Our target is KdsD, an arabinose 5-phosphate isomerase from Burkholderiales. The site is a mostly helical surface, where methionine, leucine and valine side chains lie among charged residues.

Here is the target sequence: MGRRLLTHVRDVMRRGVDVPQVAQDVSSVALMREMSAKGLGCSAVVNASGELVGIFTDGDLRRCVEAGVDLRSRTAQDVMHARPLTIKPDLLAVAAARMMEEHGITAVLVADDNQRLQGVVHIRDLMRAKVI

And here is our starting point, an 82-residue minibinder: DDFEEILEILDEFFQTIKRQGPRDRREIKRAIEEAIQKLERLKERLRRRRRRRGNDSDDDEEEIRFAERLIDILQDLRRRLQ

Here is the predicted structure of the unmutated complex.
């Protein structure tokens, strides 16, 4: 079985409209809609400058429900996890796989040196590209 | 919209628990079961609507997935209450 050890993150990542993302000031309703529409179990949160400022995941949703958080009265900024884990687009795709394993996650946001959201890599993308 | 209705069901569950207090495990379990039942009925309504509308009902599928996720969470919570 061959693995593609020289594939880079940018070669397998989802881009543009396929990246789950919302502005930090949108309602939790809009956040839930974006997460459901993209189907990756997460959404990036960006500020007005387009910088990545957070992430919201299915695990975060579970924690909100268990804590009794009133999601209807909250914004993405209110519920997000700040300082999301990211990977650079020029790293090898196997580094994304390792990061997923180490942190027990199935998707990793891709950001550049200026904290600009570039994409997202899901474990299915790595499998499709035969990275794993 | 249906996402707002889903969150409203969840909010009703939280309001019931807060009003009654956390002392009666039976009341908490009943509130969870009621919330699950409402979400299941909403999900079935969306499934029937999607079948009538065919592929044009991508929005319904998204709402169904969200309702399913919340049902999973509530079922897990109920299991921990025994």
């Amino acid at each position: 079985m061959g693995r593609r050890l020289l594939t880079h993150v940018r070669d397998v990542m989802r881009r543009g409209v396929d990246v789950p993302q919302v502005a930090q000031d949108v309602s939790s309703v809009a956040l839930m809609r974006e997460m459901s529409a993209k189907g990756l179990g997460c959404s990036a949160v960006v500020n007005a400058s387009g910088e990545l400022v957070g992430i919201f995941t299915d695990g975060d949703l579970r924690r909100c429900v268990e804590a009794g958080v009133d999601l209807r009265s909250r914004t993405a900024q209110d519920v997000m996890h700040a300082r999301p884990l990211t990977i650079k687009p020029d790293l090898l795709a196997v580094a994304a796989a390792r990061m997923m394993e180490e942190h027990g996650i199935t998707a990793v946001l891709v950001a550049d040196d200026n904290q600009r959201l570039q994409g997202v890599v899901h474990i299915r993308d790595l499998m499709r590209a035969k990275v794993i | 919209d249906d996402f707002e209705e889903i969150l409203e069901i969840l909010d009703e569950f939280f309001q019931t628990i807060k009003r009654q207090g956390p002392r009666d495990r039976r009341e908490i379990k009943r509130a969870i079961e009621e919330a699950i039942q409402k979400l299941e009925r909403l999900k079935e309504r969306l499934r029937r609507r999607r079948r009538r509308r065919g592929n044009d009902s991508d929005d319904d599928e998204e709402e169904i997935r969200f309702a399913e996720r919340l049902i999973d969470i509530l079922q897990d919570l109920r299991r921990r209450l025994q």

Binder helices 1 and 3 lie across the target's nonpolar V29, M32, L61, V65 and L71, with its charged R33, D58, R62, E66, D70 and R72 alongside. Every structure and binding outcome here is computed, and none has been checked by experiment. Each variant is made from the best design so far, which we call the parent.

We begin in helix 3 with I73L, which seems, in the prediction, highly unfavorable to binding. Isoleucine rests against the target's L61, R62 and V65, whereas leucine reaches only L61, and the binder's nearby L70 loses its own contact with that residue. These side chains are isomers, so shape is the likely issue. We keep isoleucine.

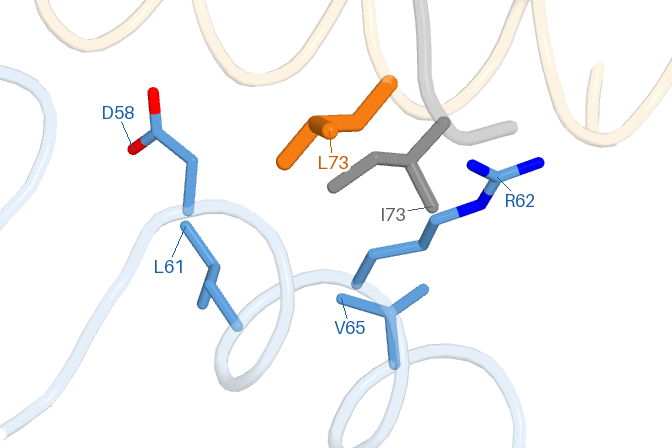
I73L is shown with target D58, L61, R62 and V65, with the old side chain gray, the new one orange and target residues blue. The close-ups each come from a single predicted structure, whose polar contacts are dashed; the discussion ignores those that don't recur across predictions.

The model says D60H, in a binder loop, strengthens the interface. Neither aspartate nor histidine makes a lasting contact with the target, so the contacts don't explain the gain. This variant becomes the parent.

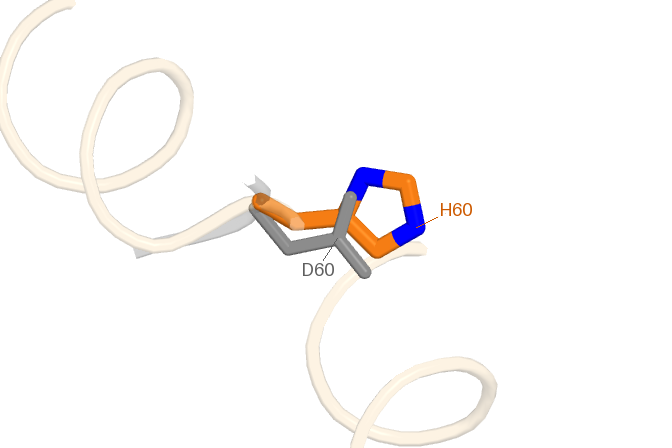
D60H is shown, with no target residue near enough to draw.

For R65Y, in helix 3, the prediction is that binding holds. Arginine hydrogen-bonds to the backbone of target S36, and tyrosine leans against that serine instead, while binder R69 loses a hydrogen bond to the backbone of target D58. The new packing may offset the polar losses. The parent stays.

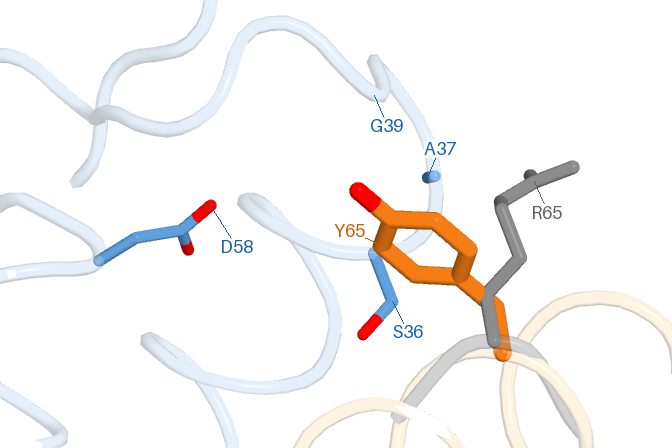
R65Y appears beside target S36, A37, G39 and D58.

The F3D variant, altered in helix 1, is predicted to engage the target far less strongly than the parent. Phenylalanine covers the target's M32, R33 and S36; with aspartate, the binder can no longer be placed reliably. A short, charged side chain is presumably a poor replacement for a ring lying against methionine. We keep phenylalanine.

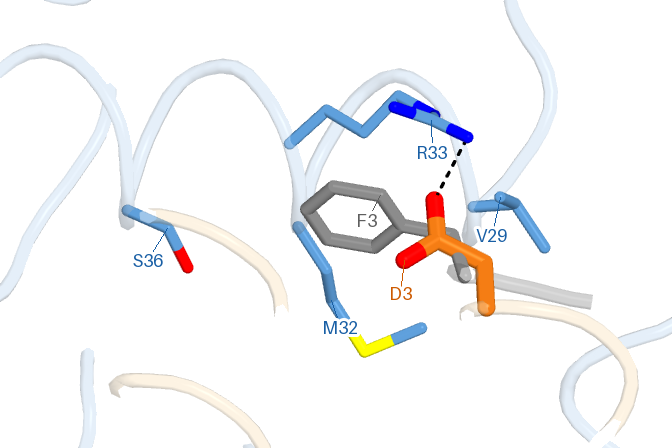
F3D is drawn with target V29, M32, R33 and S36.

Placed in the parent's helix 1, D11A appears to favor modelled binding. Aspartate forms a salt bridge with target R72, but also sits near the negative charge of target D70. Alanine simply nestles against R72, and binder L7 shifts from target V29 to L71. Relieving the repulsion probably outweighs losing the salt bridge. We carry D11A forward.

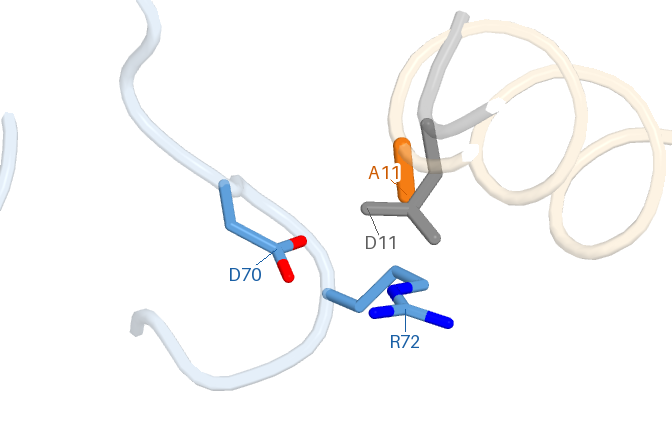
D11A is seen with target D70 and R72.

According to the model, F66M in helix 3 greatly weakens the interface. Methionine still meets target M32, and the binder even gains contacts elsewhere, although its L10 parts from target V65. The contacts only partly account for so large a drop; perhaps a flexible chain cannot fill the space as a rigid ring does. Phenylalanine stays.

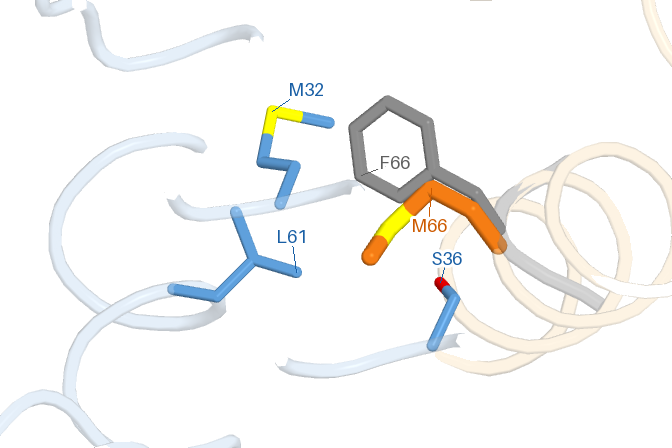
F66M is shown with target M32, S36 and L61.

With R69I, also in helix 3, predicted binding worsens. Arginine holds target D58 through a salt bridge, packing and a hydrogen bond to its backbone, whereas isoleucine only grazes target D58 and L61. That pairing seems worth the cost of placing a positive charge near target R62, and we retain arginine.

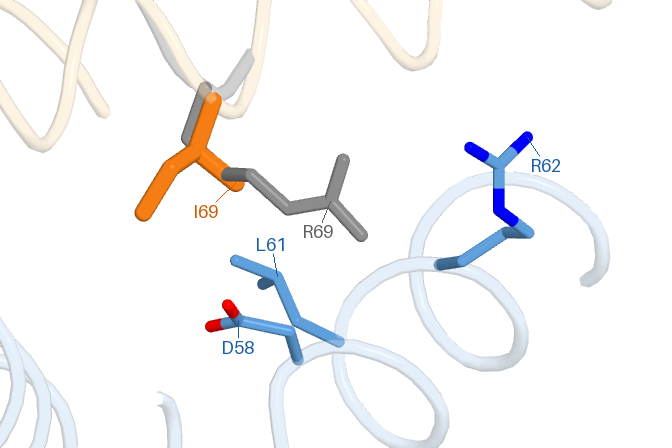
R69I appears with target D58, L61 and R62.

The variant combining F14H in helix 1 with R65D in helix 3 is expected to bind more strongly than the parent. Histidine keeps phenylalanine's contacts with target V65 and G68, gives up V69 and D70, and adds a hydrogen bond to the V65 backbone. Aspartate both touches and hydrogen-bonds to target S36, where arginine bonded to the backbone. Nearby, binder E62 gains a backbone hydrogen bond to that serine, and binder E63 a salt bridge with target R33. We cannot divide the credit, and both substitutions enter the parent.

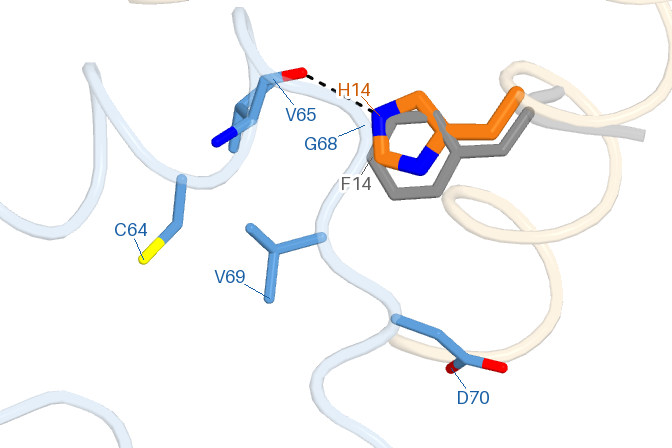
F14H is drawn with target C64, V65, G68, V69 and D70.

It seems that E8P, in helix 1, is unfavorable to computed binding. Glutamate's salt bridge with target R72 disappears, proline scarcely reaches that arginine, and binder A11 loses contact with it too. Proline lacks the backbone hydrogen that a helix uses for bonding, so it may distort this stretch. The parent is unchanged.

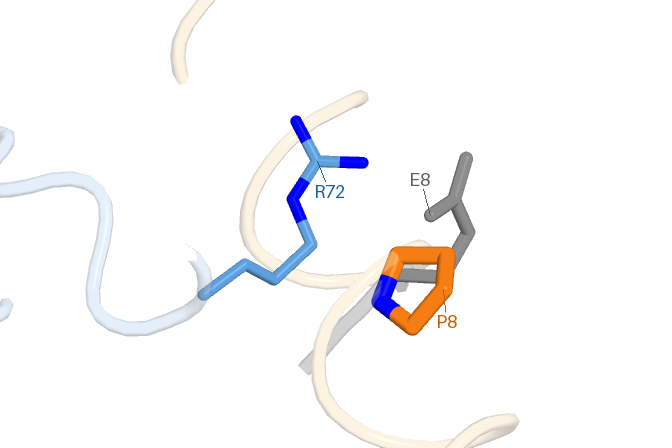
E8P is shown beside target R72.

The model says E8G leaves the interface about as strong as the parent's. Glycine also forfeits the salt bridge with target R72, but binder A11 keeps its contact. This suggests that the bridge is dispensable, and that proline's penalty comes from disturbing the helix. With nothing gained, we keep glutamate.

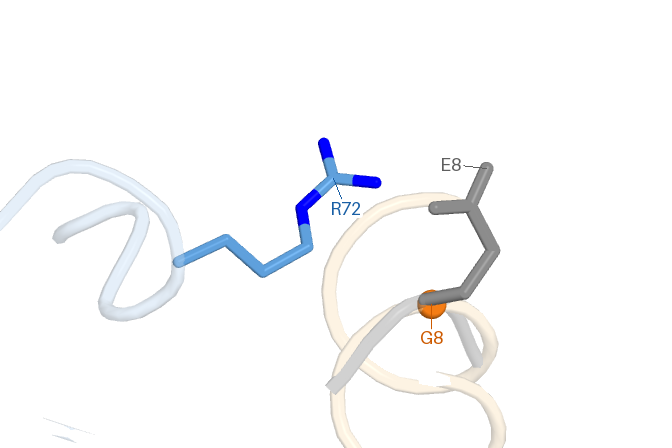
E8G is shown beside target R72.

Turning to R80A in helix 3, we find that predicted binding holds. Arginine pairs with target E66 but lies close to the like charge of target R62, and alanine engages neither. Binder D76 also ceases to crowd the negative charge of target E66. Lost attraction and relieved repulsion may roughly cancel. We stay with the parent.

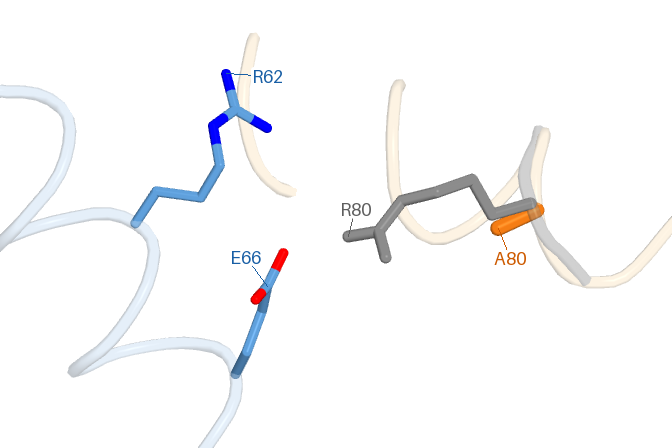
R80A appears with target R62 and E66.

The variant carrying D1F, in the opening loop, and L7E, in helix 1, is modelled as engaging the target less strongly than the parent. Phenylalanine loses aspartate's salt bridge with target R33 and finds no stable partner. Glutamate retains leucine's contacts with target L71 and R72 and hydrogen-bonds to target S28, but brings a charge against nonpolar surface. Either substitution could be responsible, and neither is kept.

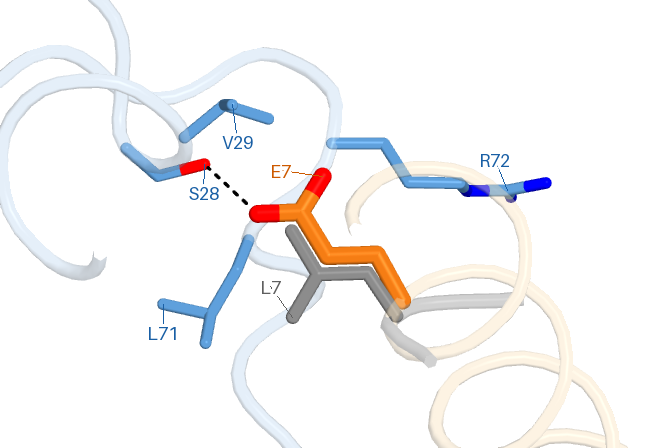
L7E is drawn with target S28, V29, L71 and R72.

Back in helix 3, R80H seems inconsequential for predicted binding. Like alanine, histidine gives up both the attraction to target E66 and the repulsion from target R62, supporting the idea that arginine contributes little overall. The parent stands.

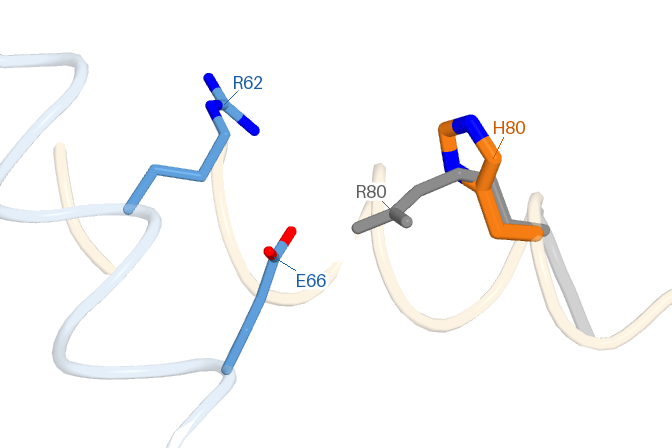
R80H is seen with target R62 and E66.

The model has L10W, in helix 1, weakening the interface sharply. Tryptophan preserves leucine's contact with target V65 and adds a hydrogen bond to the backbone of target V69, so the contacts alone don't explain the loss. The ring may simply be too bulky here. We keep leucine.

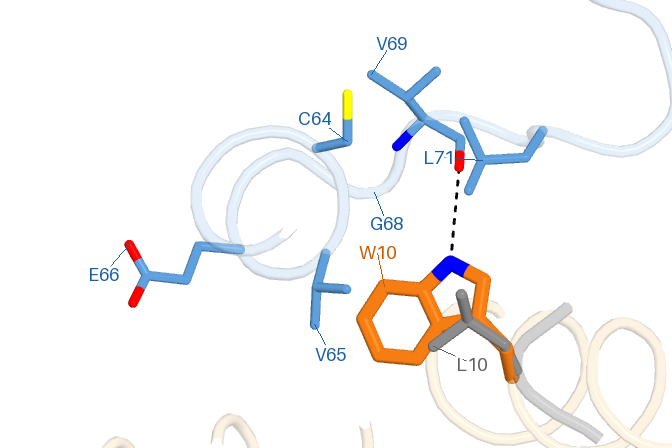
L10W is shown with target C64, V65, E66, G68, V69 and L71.

For H14L in helix 1 together with L74W in helix 3, computed binding is far worse. Leucine at binder position 14 still touches target G68, but loses histidine's hydrogen bond and packing with target V65. Binder position 74 only brushes that valine before and after, while binder F66 loses contact with target L61. The losses at position 14 are a plausible cause, but tryptophan's bulk may contribute. We take neither.

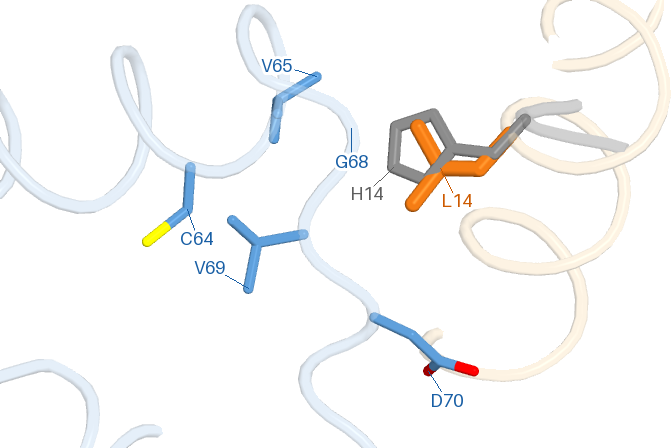
H14L appears with target C64, V65, G68, V69 and D70.

The variant with E4M in helix 1 and L70Y in helix 3 is predicted to bind much less strongly than the parent. Methionine settles against target R72, whereas glutamate only skimmed target V29. Tyrosine gives up leucine's packing against target L61 and makes just a glancing contact with target V65. That lost packing could explain the drop, though the pair doesn't isolate it. Both are set aside.

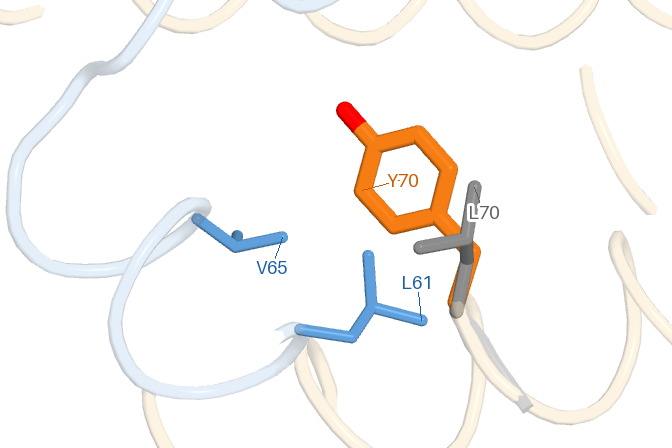
L70Y is drawn with target L61 and V65.

The best design overall therefore carries D11A, F14H, D60H and R65D. Its interface is confidently modelled, and its predicted binding is far better than that of our starting point.

Here is its sequence: DDFEEILEILAEFHQTIKRQGPRDRREIKRAIEEAIQKLERLKERLRRRRRRRGNDSDDHEEEIDFAERLIDILQDLRRRLQ

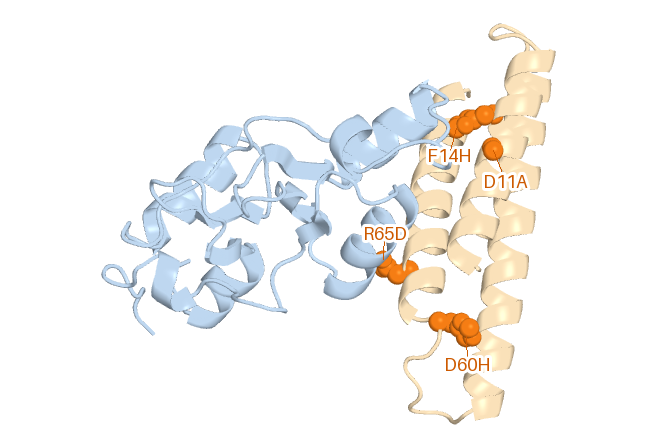
The whole final complex is shown, with the target pale blue, the binder pale orange and side chains that differ from the start as orange spheres.

So what does this target want from a binder? The predictions favor closely fitted nonpolar side chains: phenylalanines at binder positions 3 and 66 over target M32, leucine at 10 against target V65, and isoleucine at 73 across target L61, R62 and V65. Paired substitutions suggest, less firmly, keeping the binder's leucines at 7 and 70.

Around that core, they favor arginine at binder position 69 facing target D58, and a small, neutral residue at 11 beside target D70. Histidine at binder position 14 and aspartate at 65 are favored as a pair, hydrogen-bonding to target V65 and S36, and histidine at 60 helps for reasons unclear. The salt bridges from binder positions 8 and 80 look optional. What the predictions discourage is proline at 8, aspartate in place of the ring at 3, and reshaping or enlarging the core side chains, even when the replacement is itself hydrophobic.